# Tuning a nanobody's interface with HPr

The starting design was a nanobody (VHH) modelled against helices and adjoining loops of the phosphocarrier protein HPr. All structures, gains, losses and ties described here were computed, not measured.

Target sequence: MASKTITMTNPTGLHTRPGGVFVAKAKEFESKVEVENEGKKVNGKSLLKLLSIGIKNGSEVTVHAEGPDADQAVEVLGELLATIRD

Starting design: QVQLVESGGGMVQPGGSLRLSCAASGFTSDNDVMSWVRRAPGKGPEWVSDINSAVGKKWYADSVKGRFTISRDNAKNTLYLQMNSLKPEDTALYYCARIEEVDGEPSTHWGQGTQVTVSS

Predicted structure:
């Protein structure tokens, strides 16, 4: 089990387009990926679930991963969330 | 069969207001995201706003924040966009879109659009 916490800096937050980019990248990892915002943890490989937790500019978001590539998954996906733009 | 029908477009002077509607039908899931996307003459699509149906979370493009409000009436299965303080730059064909997941894969349905023209 690995995790990484980042601050969301995209001014428009994690809406449909950046959410889609994240999900596509998350699906490249074998590990189970979850994303947590405001105490709510959802499947990070599901676009609709990811959008349901309301990640906005300034949100502190935690990426969780469990599996053979978990350490790489949280580093890559965390960096993606921290740097993604429209 | 999913159907999205936009209405409420028209001509308005700068500073005016319009309310767009999108009547949605043909789906059974209430876990989706609905969006407004606009296309100005000669331009590619520009995302305007999203609303998550389950919890009502809303997102806006910077260019419309404070002027536009997205909302949804779940009982009528209708999406709205209240547009205030309209500018000539808001002139575009406005599309409603619905994103759902089928077997874990996102699928998007689009309406035909409603024209908004902001002109002196």
């Amino acid at each position: 089990m690995a995790s990484k916490t980042i601050t969301m800096t995209n001014p428009t937050g994690l809406h449909t387009r950046p959410g889609g980019v994240f999900v596509a990248k998350a699906k490249e990892f074998e590990s189970k990926v979850e994303v947590e915002n405001e105490g709510k943890k959802v499947n990070g490989k599901s676009l609709l679930k990811l959008l349901s937790i309301g990640i906005k500019n300034g949100s502190e978001v935690t990426v969780h991963a469990e599996g053979p590539d978990a350490d790489q998954a949280v580093e890559v996906l965390g960096e993606l969330l921290a740097t993604i733009r429209d | 069969q999913v159907q999205l029908v936009e209405s409420g477009g028209g001509m308005v002077q700068p500073g005016g207001s319009l309310r767009l509607s999108c009547a949605a039908s043909g789906f059974t899931s209430d876990n989706d995201v609905m969006s407004w996307v606009r296309r100005a003459p000669g331009k590619g699509p520009e995302w305007v706003s999203d609303i998550n149906s389950a919890v009502g979370k809303k997102w806006y493009a910077d260019s419309v924040k404070g002027r536009f409000t997205i909302s949804r009436d779940n009982a009528k299965n209708t999406l709205y966009l209240q547009m205030n303080s309209l500018k000539p730059e808001d002139t575009a064909l406005y599309y409603c879109a619905r994103i759902e997941e089928v077997d874990g894969e996102p699928s998007t349905h689009w309406g035909q659009g409603t024209q908004v023209t902001v002109s002196s």

Residues are numbered sequentially along each chain, not by an antibody scheme. On one side of the site, the binder's Trp47 and Trp59 lay against target His15, while binder Asp50 hydrogen-bonded to target Thr16. Nearby, binder Val33 met the target's Leu48 and Leu51. In CDR3, Glu101 hydrogen-bonded to target Ser46 and the backbone of Leu47 and Leu48, and binder Glu105 formed a salt bridge with target Lys27.

## Around the target's His15, Thr16 and Leu48

The first step changed the binder's asparagine 52 to alanine, tryptophan 59 to tyrosine and glutamate 101 to glutamine: predicted binding went down. Asn52 had only grazed the target, whereas Trp59 had rested on target Leu14, His15 and Leu51, and Glu101 had supplied hydrogen bonds. The variant could not be placed reliably. A smaller ring or the lost charge may have hurt, but no single substitution could be blamed.

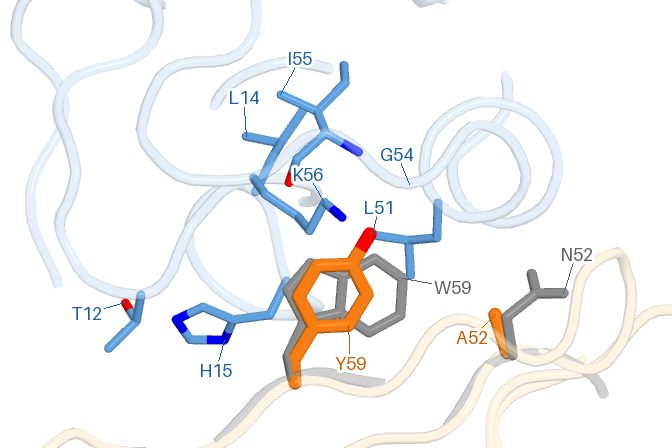
Tryptophan 59 to tyrosine and asparagine 52 to alanine, overlaid on the earlier pose near target Leu14, His15 and Leu51, with old side chains gray, new ones orange and target residues blue. Throughout, dashed lines are the polar contacts of just the one model drawn; the description keeps to bonds found in a majority of the models.

After tryptophan 59 to leucine alone, the binder was predicted to bind more loosely. No dependable pose emerged. Leucine kept this CDR2 position hydrophobic, which suggested that the broad indole ring offered the surface around target His15 something that greasiness alone did not.

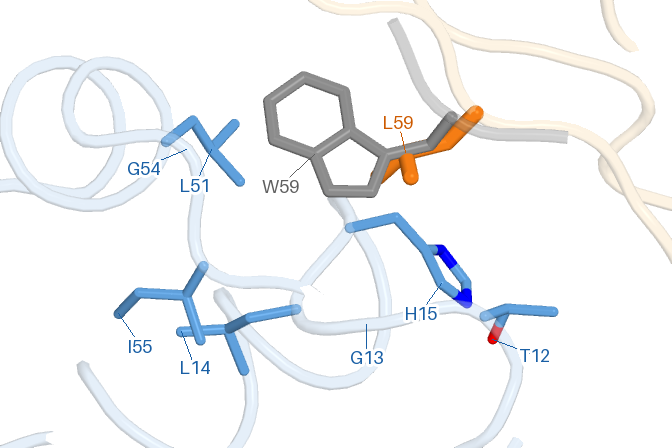
Tryptophan 59 to leucine, beside target Leu14, His15 and Leu51.

Changing asparagine 31 to isoleucine in CDR1 was flagged as possibly making no difference to predicted affinity. Isoleucine settled against target Leu48, which asparagine had scarcely reached. The pairing was chemically sensible, but the added contact brought no clear benefit and was not kept.

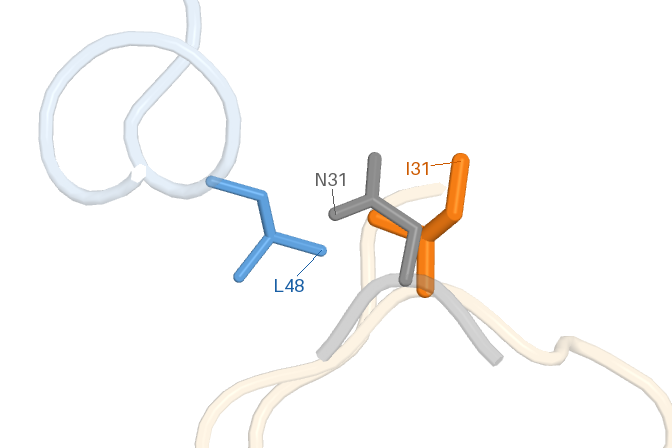
Asparagine 31 to isoleucine, beside target Leu48.

Aspartate 50 to tyrosine in CDR2 was predicted to be detrimental to binding, relative to the running best. Aspartate had hydrogen-bonded to both the backbone and side chain of target Thr16, and the variant had no trustworthy pose. A bulky ring probably could not reproduce that short-range polar fit.

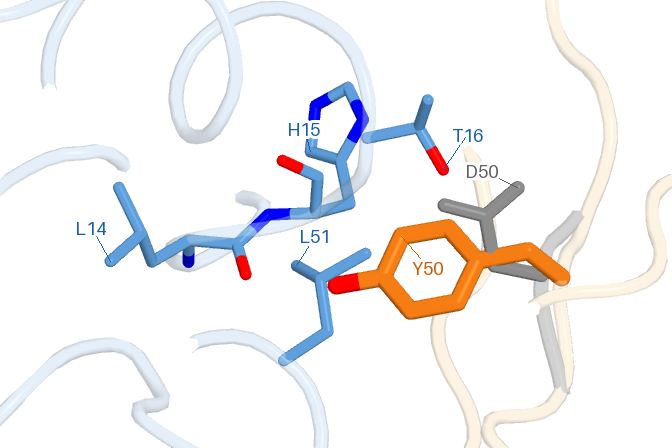
Aspartate 50 to tyrosine, overlaid on the earlier pose near target His15 and Thr16.

The next step combined the binder's aspartate 50 to lysine, lysine 57 to asparagine and glycine 104 to glutamate: computed binding fell. The original residues had contacted target Thr16, Gly54 and Lys27, respectively, and the new contacts could not be established. Losing aspartate's hydrogen-bond acceptors was a plausible cause, though the step did not isolate it. The starting design remained the running best.

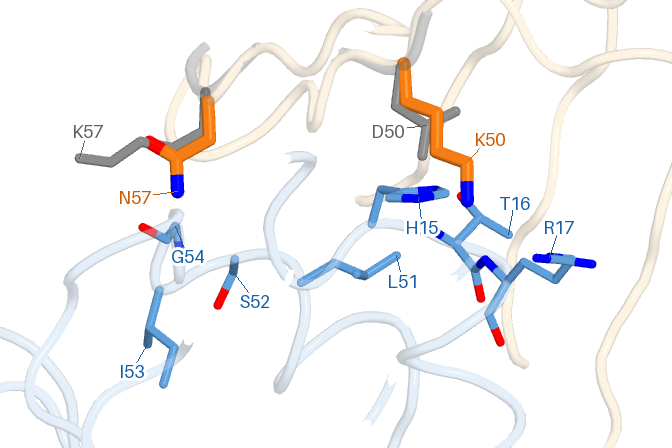
Aspartate 50 to lysine and lysine 57 to asparagine, overlaid on the earlier pose near target Thr16, Arg17 and Gly54.

## The target's leucine-rich helix and its polar edge

After asparagine 52 to tyrosine in CDR2, the binder was predicted to bind more tightly. Asparagine had only brushed the helix, while tyrosine lay against target Leu48 and Ser52. Covering that surface may have helped, although binder Trp59 lost its packing against target Leu14. This variant became the running best.

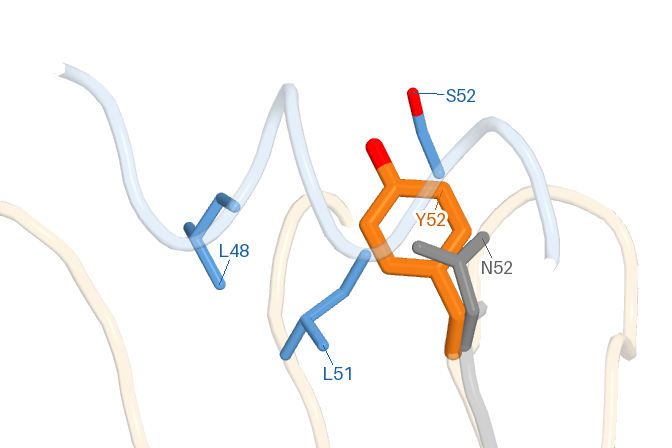
Asparagine 52 to tyrosine, beside target Leu48, Leu51 and Ser52.

Glycine 104 to glutamate, now alone in CDR3, registered as a possible gain in predicted affinity. The backbone hydrogen bond to target Lys27 survived, and the new side chain hydrogen-bonded to target Asn43 and leaned on Lys45. A carboxylate plausibly suited this polar, lysine-bearing edge. The substitution was carried forward, showing that a losing combination can conceal a useful member.

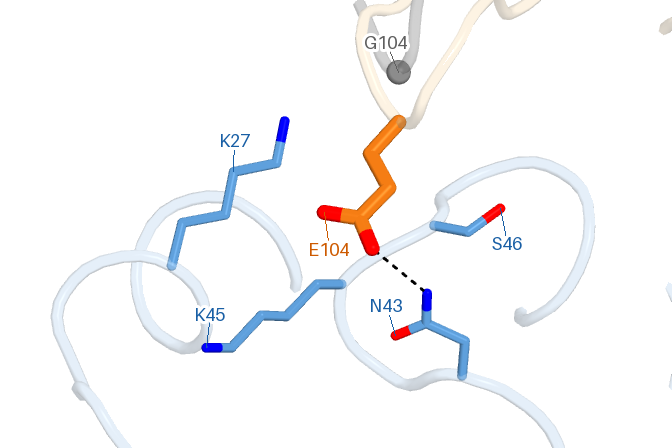
Glycine 104 to glutamate, among target Lys27, Asn43, Lys45 and Ser46.

The binder's tyrosine 52 to proline was computed to be roughly neutral for binding, compared with the running best. Proline made no lasting target contact, but binder Trp59 gained contacts with target Gly54 and Lys56 and a hydrogen bond to the backbone of Ile55. That adjustment may have offset the missing ring. Tyr52 stayed.

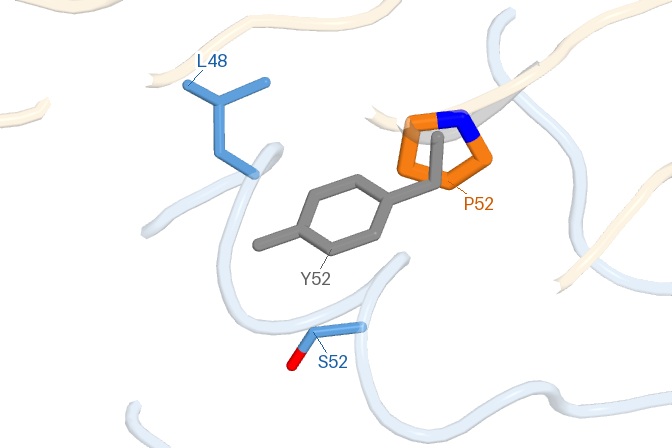
Tyrosine 52 to proline, near target Leu48 and Ser52.

Next came the binder's asparagine 31 to tyrosine, tyrosine 52 to phenylalanine and proline 106 to tyrosine: predicted binding rose sharply. Tyr31 turned a glancing touch on target Leu48 into packing, and Phe52 reached target Leu51 as well as Leu48 and Ser52. In CDR3, Tyr106 rested on target Leu47, whereas proline had merely skimmed target Lys27. Binder Val55 gained contact with target Ser52, while binder Val33 lost target Leu51. Aromatic cover for exposed leucines was a reasonable explanation, but the credit belonged to the group, and all three entered the running best.

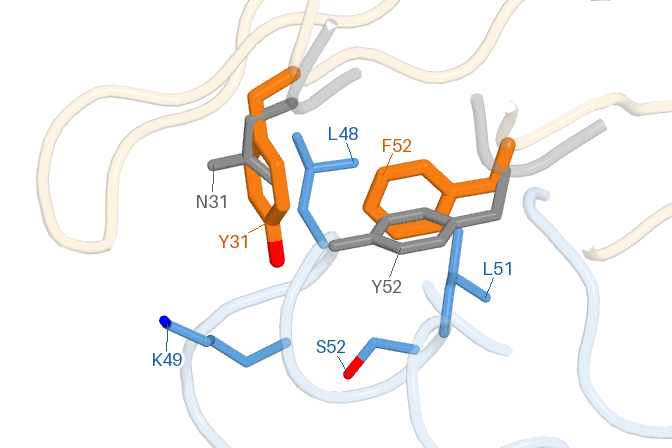
Tyrosine 52 to phenylalanine and asparagine 31 to tyrosine, beside target Leu48, Leu51 and Ser52.

## The target's His15 loop and Leu47

After tryptophan 59 to methionine, the binder was predicted to bind far more loosely. In the running best, tryptophan had lain against target His15 and hydrogen-bonded to the backbone of Leu14. Methionine, with neither a ring nor a side-chain hydrogen-bond donor, only grazed that loop. Binder Asp50 also lost a hydrogen bond to target Thr16, and binder Val33 and Trp47 lost packing against target Thr16 and Arg17, respectively. Although Val33 regained target Leu51, the pattern suggested that Trp59 helped seat its neighbours, and it was retained.

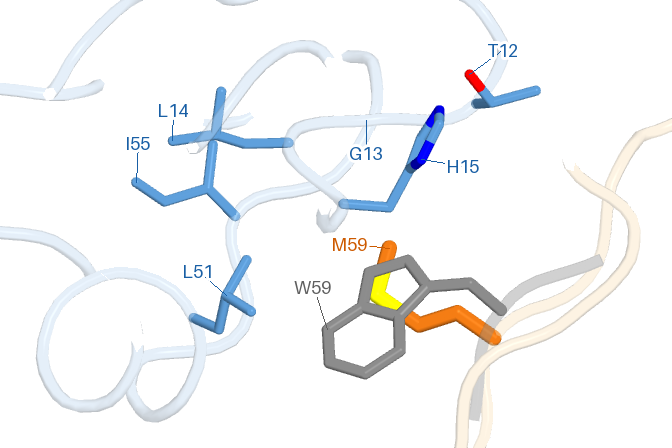
Tryptophan 59 to methionine, beside target Thr12, Gly13, Leu14 and His15.

Tyrosine 106 to valine in CDR3 came up as a possible tie in computed affinity. Valine still touched target Leu47, so that contact apparently did not require a ring. Binder Ile99 lost its packing against target Thr16, and binder Glu105 its salt bridge to target Lys27, without evident net cost. The running best kept Tyr106.

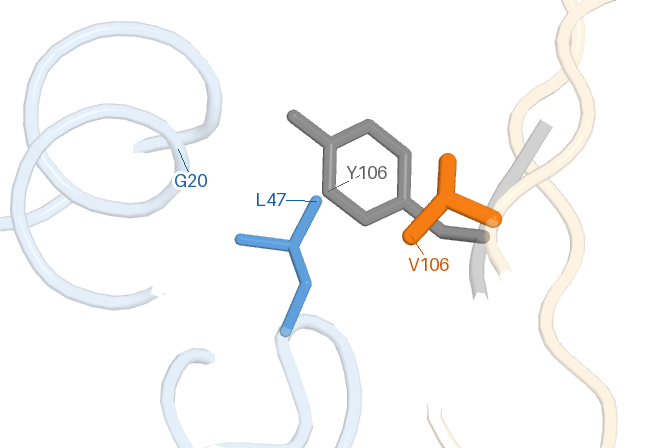
Tyrosine 106 to valine, near target Gly20 and Leu47.

## CDR2 around the target's Ser52

The binder's phenylalanine 52 to valine was predicted to be very detrimental to binding, relative to the running best. Valine still met target Leu51 and Ser52 but no longer reached Leu48, and binder Trp47 lost target Arg17. New contacts elsewhere, including a hydrogen bond from binder Tyr31 to the backbone of target Leu48, did not compensate. Reduced cover may have mattered in this design, though proline's earlier tie warned against a simple size rule.

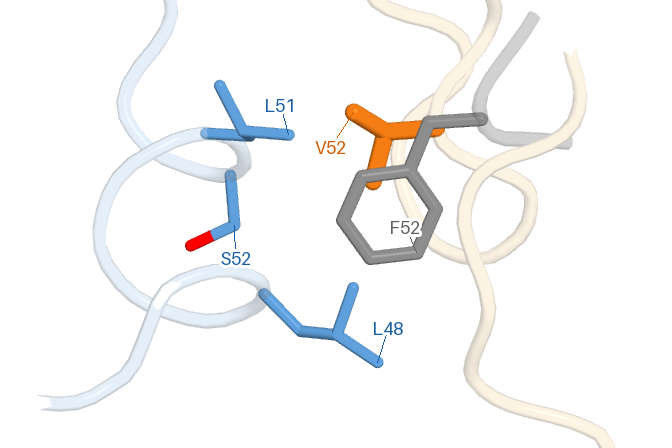
Phenylalanine 52 to valine, beside target Leu48, Leu51 and Ser52.

Another step changed the binder's lysine 57 to leucine: modelled binding went up. Lysine had rested against target Gly54, and leucine kept that contact while adding target Ser52. A branched, uncharged side chain probably fitted these small residues better than a long, charged one. Leu57 joined the running best.

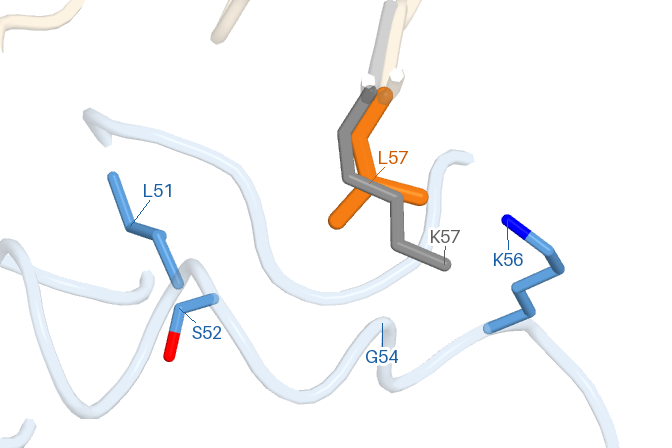
Lysine 57 to leucine, beside target Ser52 and Gly54.

After phenylalanine 52 to lysine, the binder was expected to hold the target much more weakly. No reliable pose was found. Putting a charge where the ring had covered target Leu48 and Leu51, close to target Lys49, was plausibly unfavourable.

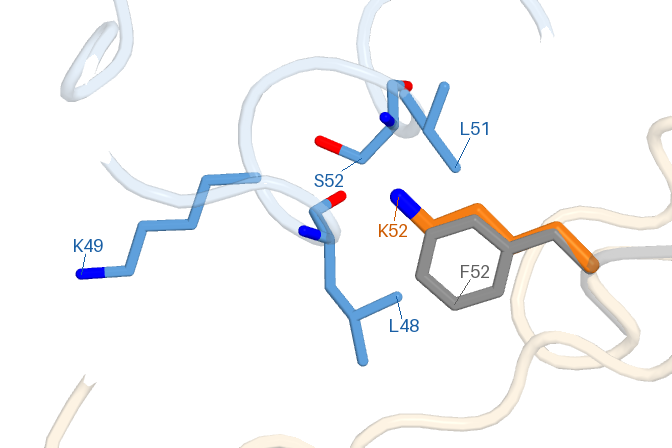
Phenylalanine 52 to lysine, overlaid on the earlier pose near target Leu48, Lys49, Leu51 and Ser52.

The binder's phenylalanine 52 to tryptophan was flagged as a possible loss of predicted affinity. The larger ring touched the same target residues, but binder Val55 lost its packing against target Ser52, as did binder Trp59 against target Leu14. The extra bulk may have displaced the rest of CDR2, and Phe52 stayed.

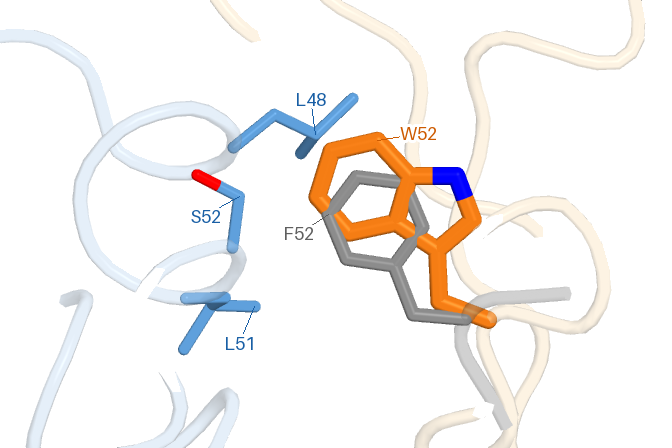
Phenylalanine 52 to tryptophan, beside target Leu48, Leu51 and Ser52.

## CDR3 beside the target's Asn43

The binder's glutamate 104 to tyrosine was predicted to harm binding, compared with the running best. Tyrosine preserved the backbone hydrogen bond to target Lys27 and lay against target Asn43 and Ser46, but gave up the hydrogen bond to Asn43 and the contact with Lys45. This edge seemed to reward polar complementarity over bulk, and Glu104 was kept.

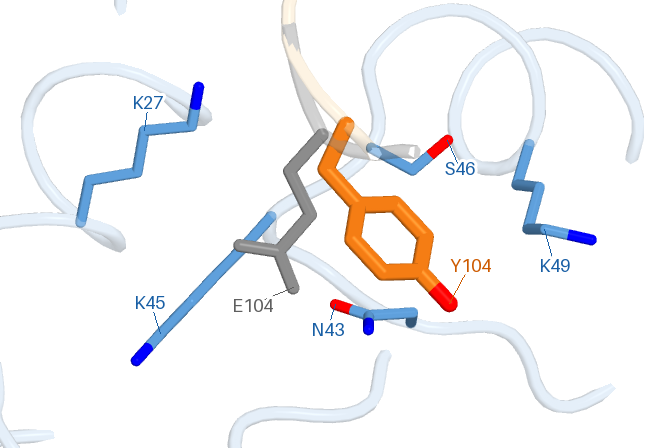
Glutamate 104 to tyrosine, among target Lys27, Asn43, Lys45 and Ser46.

## The interface as a whole

The best design overall: QVQLVESGGGMVQPGGSLRLSCAASGFTSDYDVMSWVRRAPGKGPEWVSDIFSAVGLKWYADSVKGRFTISRDNAKNTLYLQMNSLKPEDTALYYCARIEEVDEEYSTHWGQGTQVTVSS

It carried Tyr31, Phe52, Leu57, Glu104 and Tyr106, had a confidently modelled interface, and was predicted to bind far better than the start.

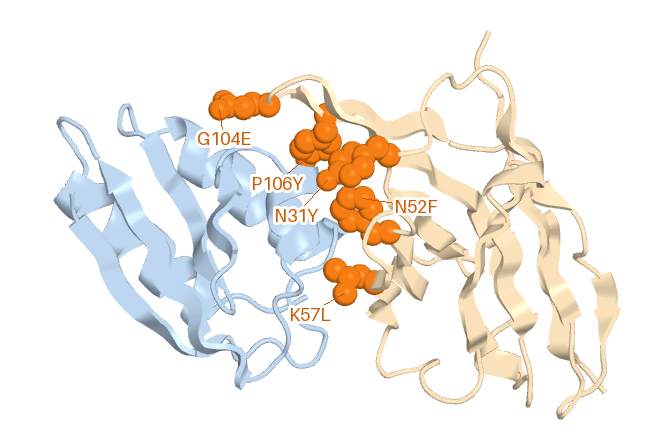
The final complex, with the target pale blue, the binder pale orange and side chains that differ from the start as orange spheres.

The predictions favoured a binder that kept tryptophan at 59 against target Leu14 and His15, and aspartate at 50 against target Thr16. Along the target's leucine-rich helix, they favoured phenylalanine at binder position 52 together with tyrosines at 31 and 106, although valine served about as well at 106. At the margins, they preferred binder Leu57 beside target Ser52 and Gly54, and binder Glu104 beside target Asn43 and Lys45. Binder Glu101 retained its hydrogen bonds around target Ser46, but was never varied alone.

The predictions argued against replacing binder Trp59 with leucine or methionine, trading Asp50 or Glu104 for tyrosine, or exchanging Phe52 for valine, lysine or tryptophan. Overall, they favoured well-fitted hydrophobic cover for HPr's exposed leucines, with hydrogen bonds preserved on either side.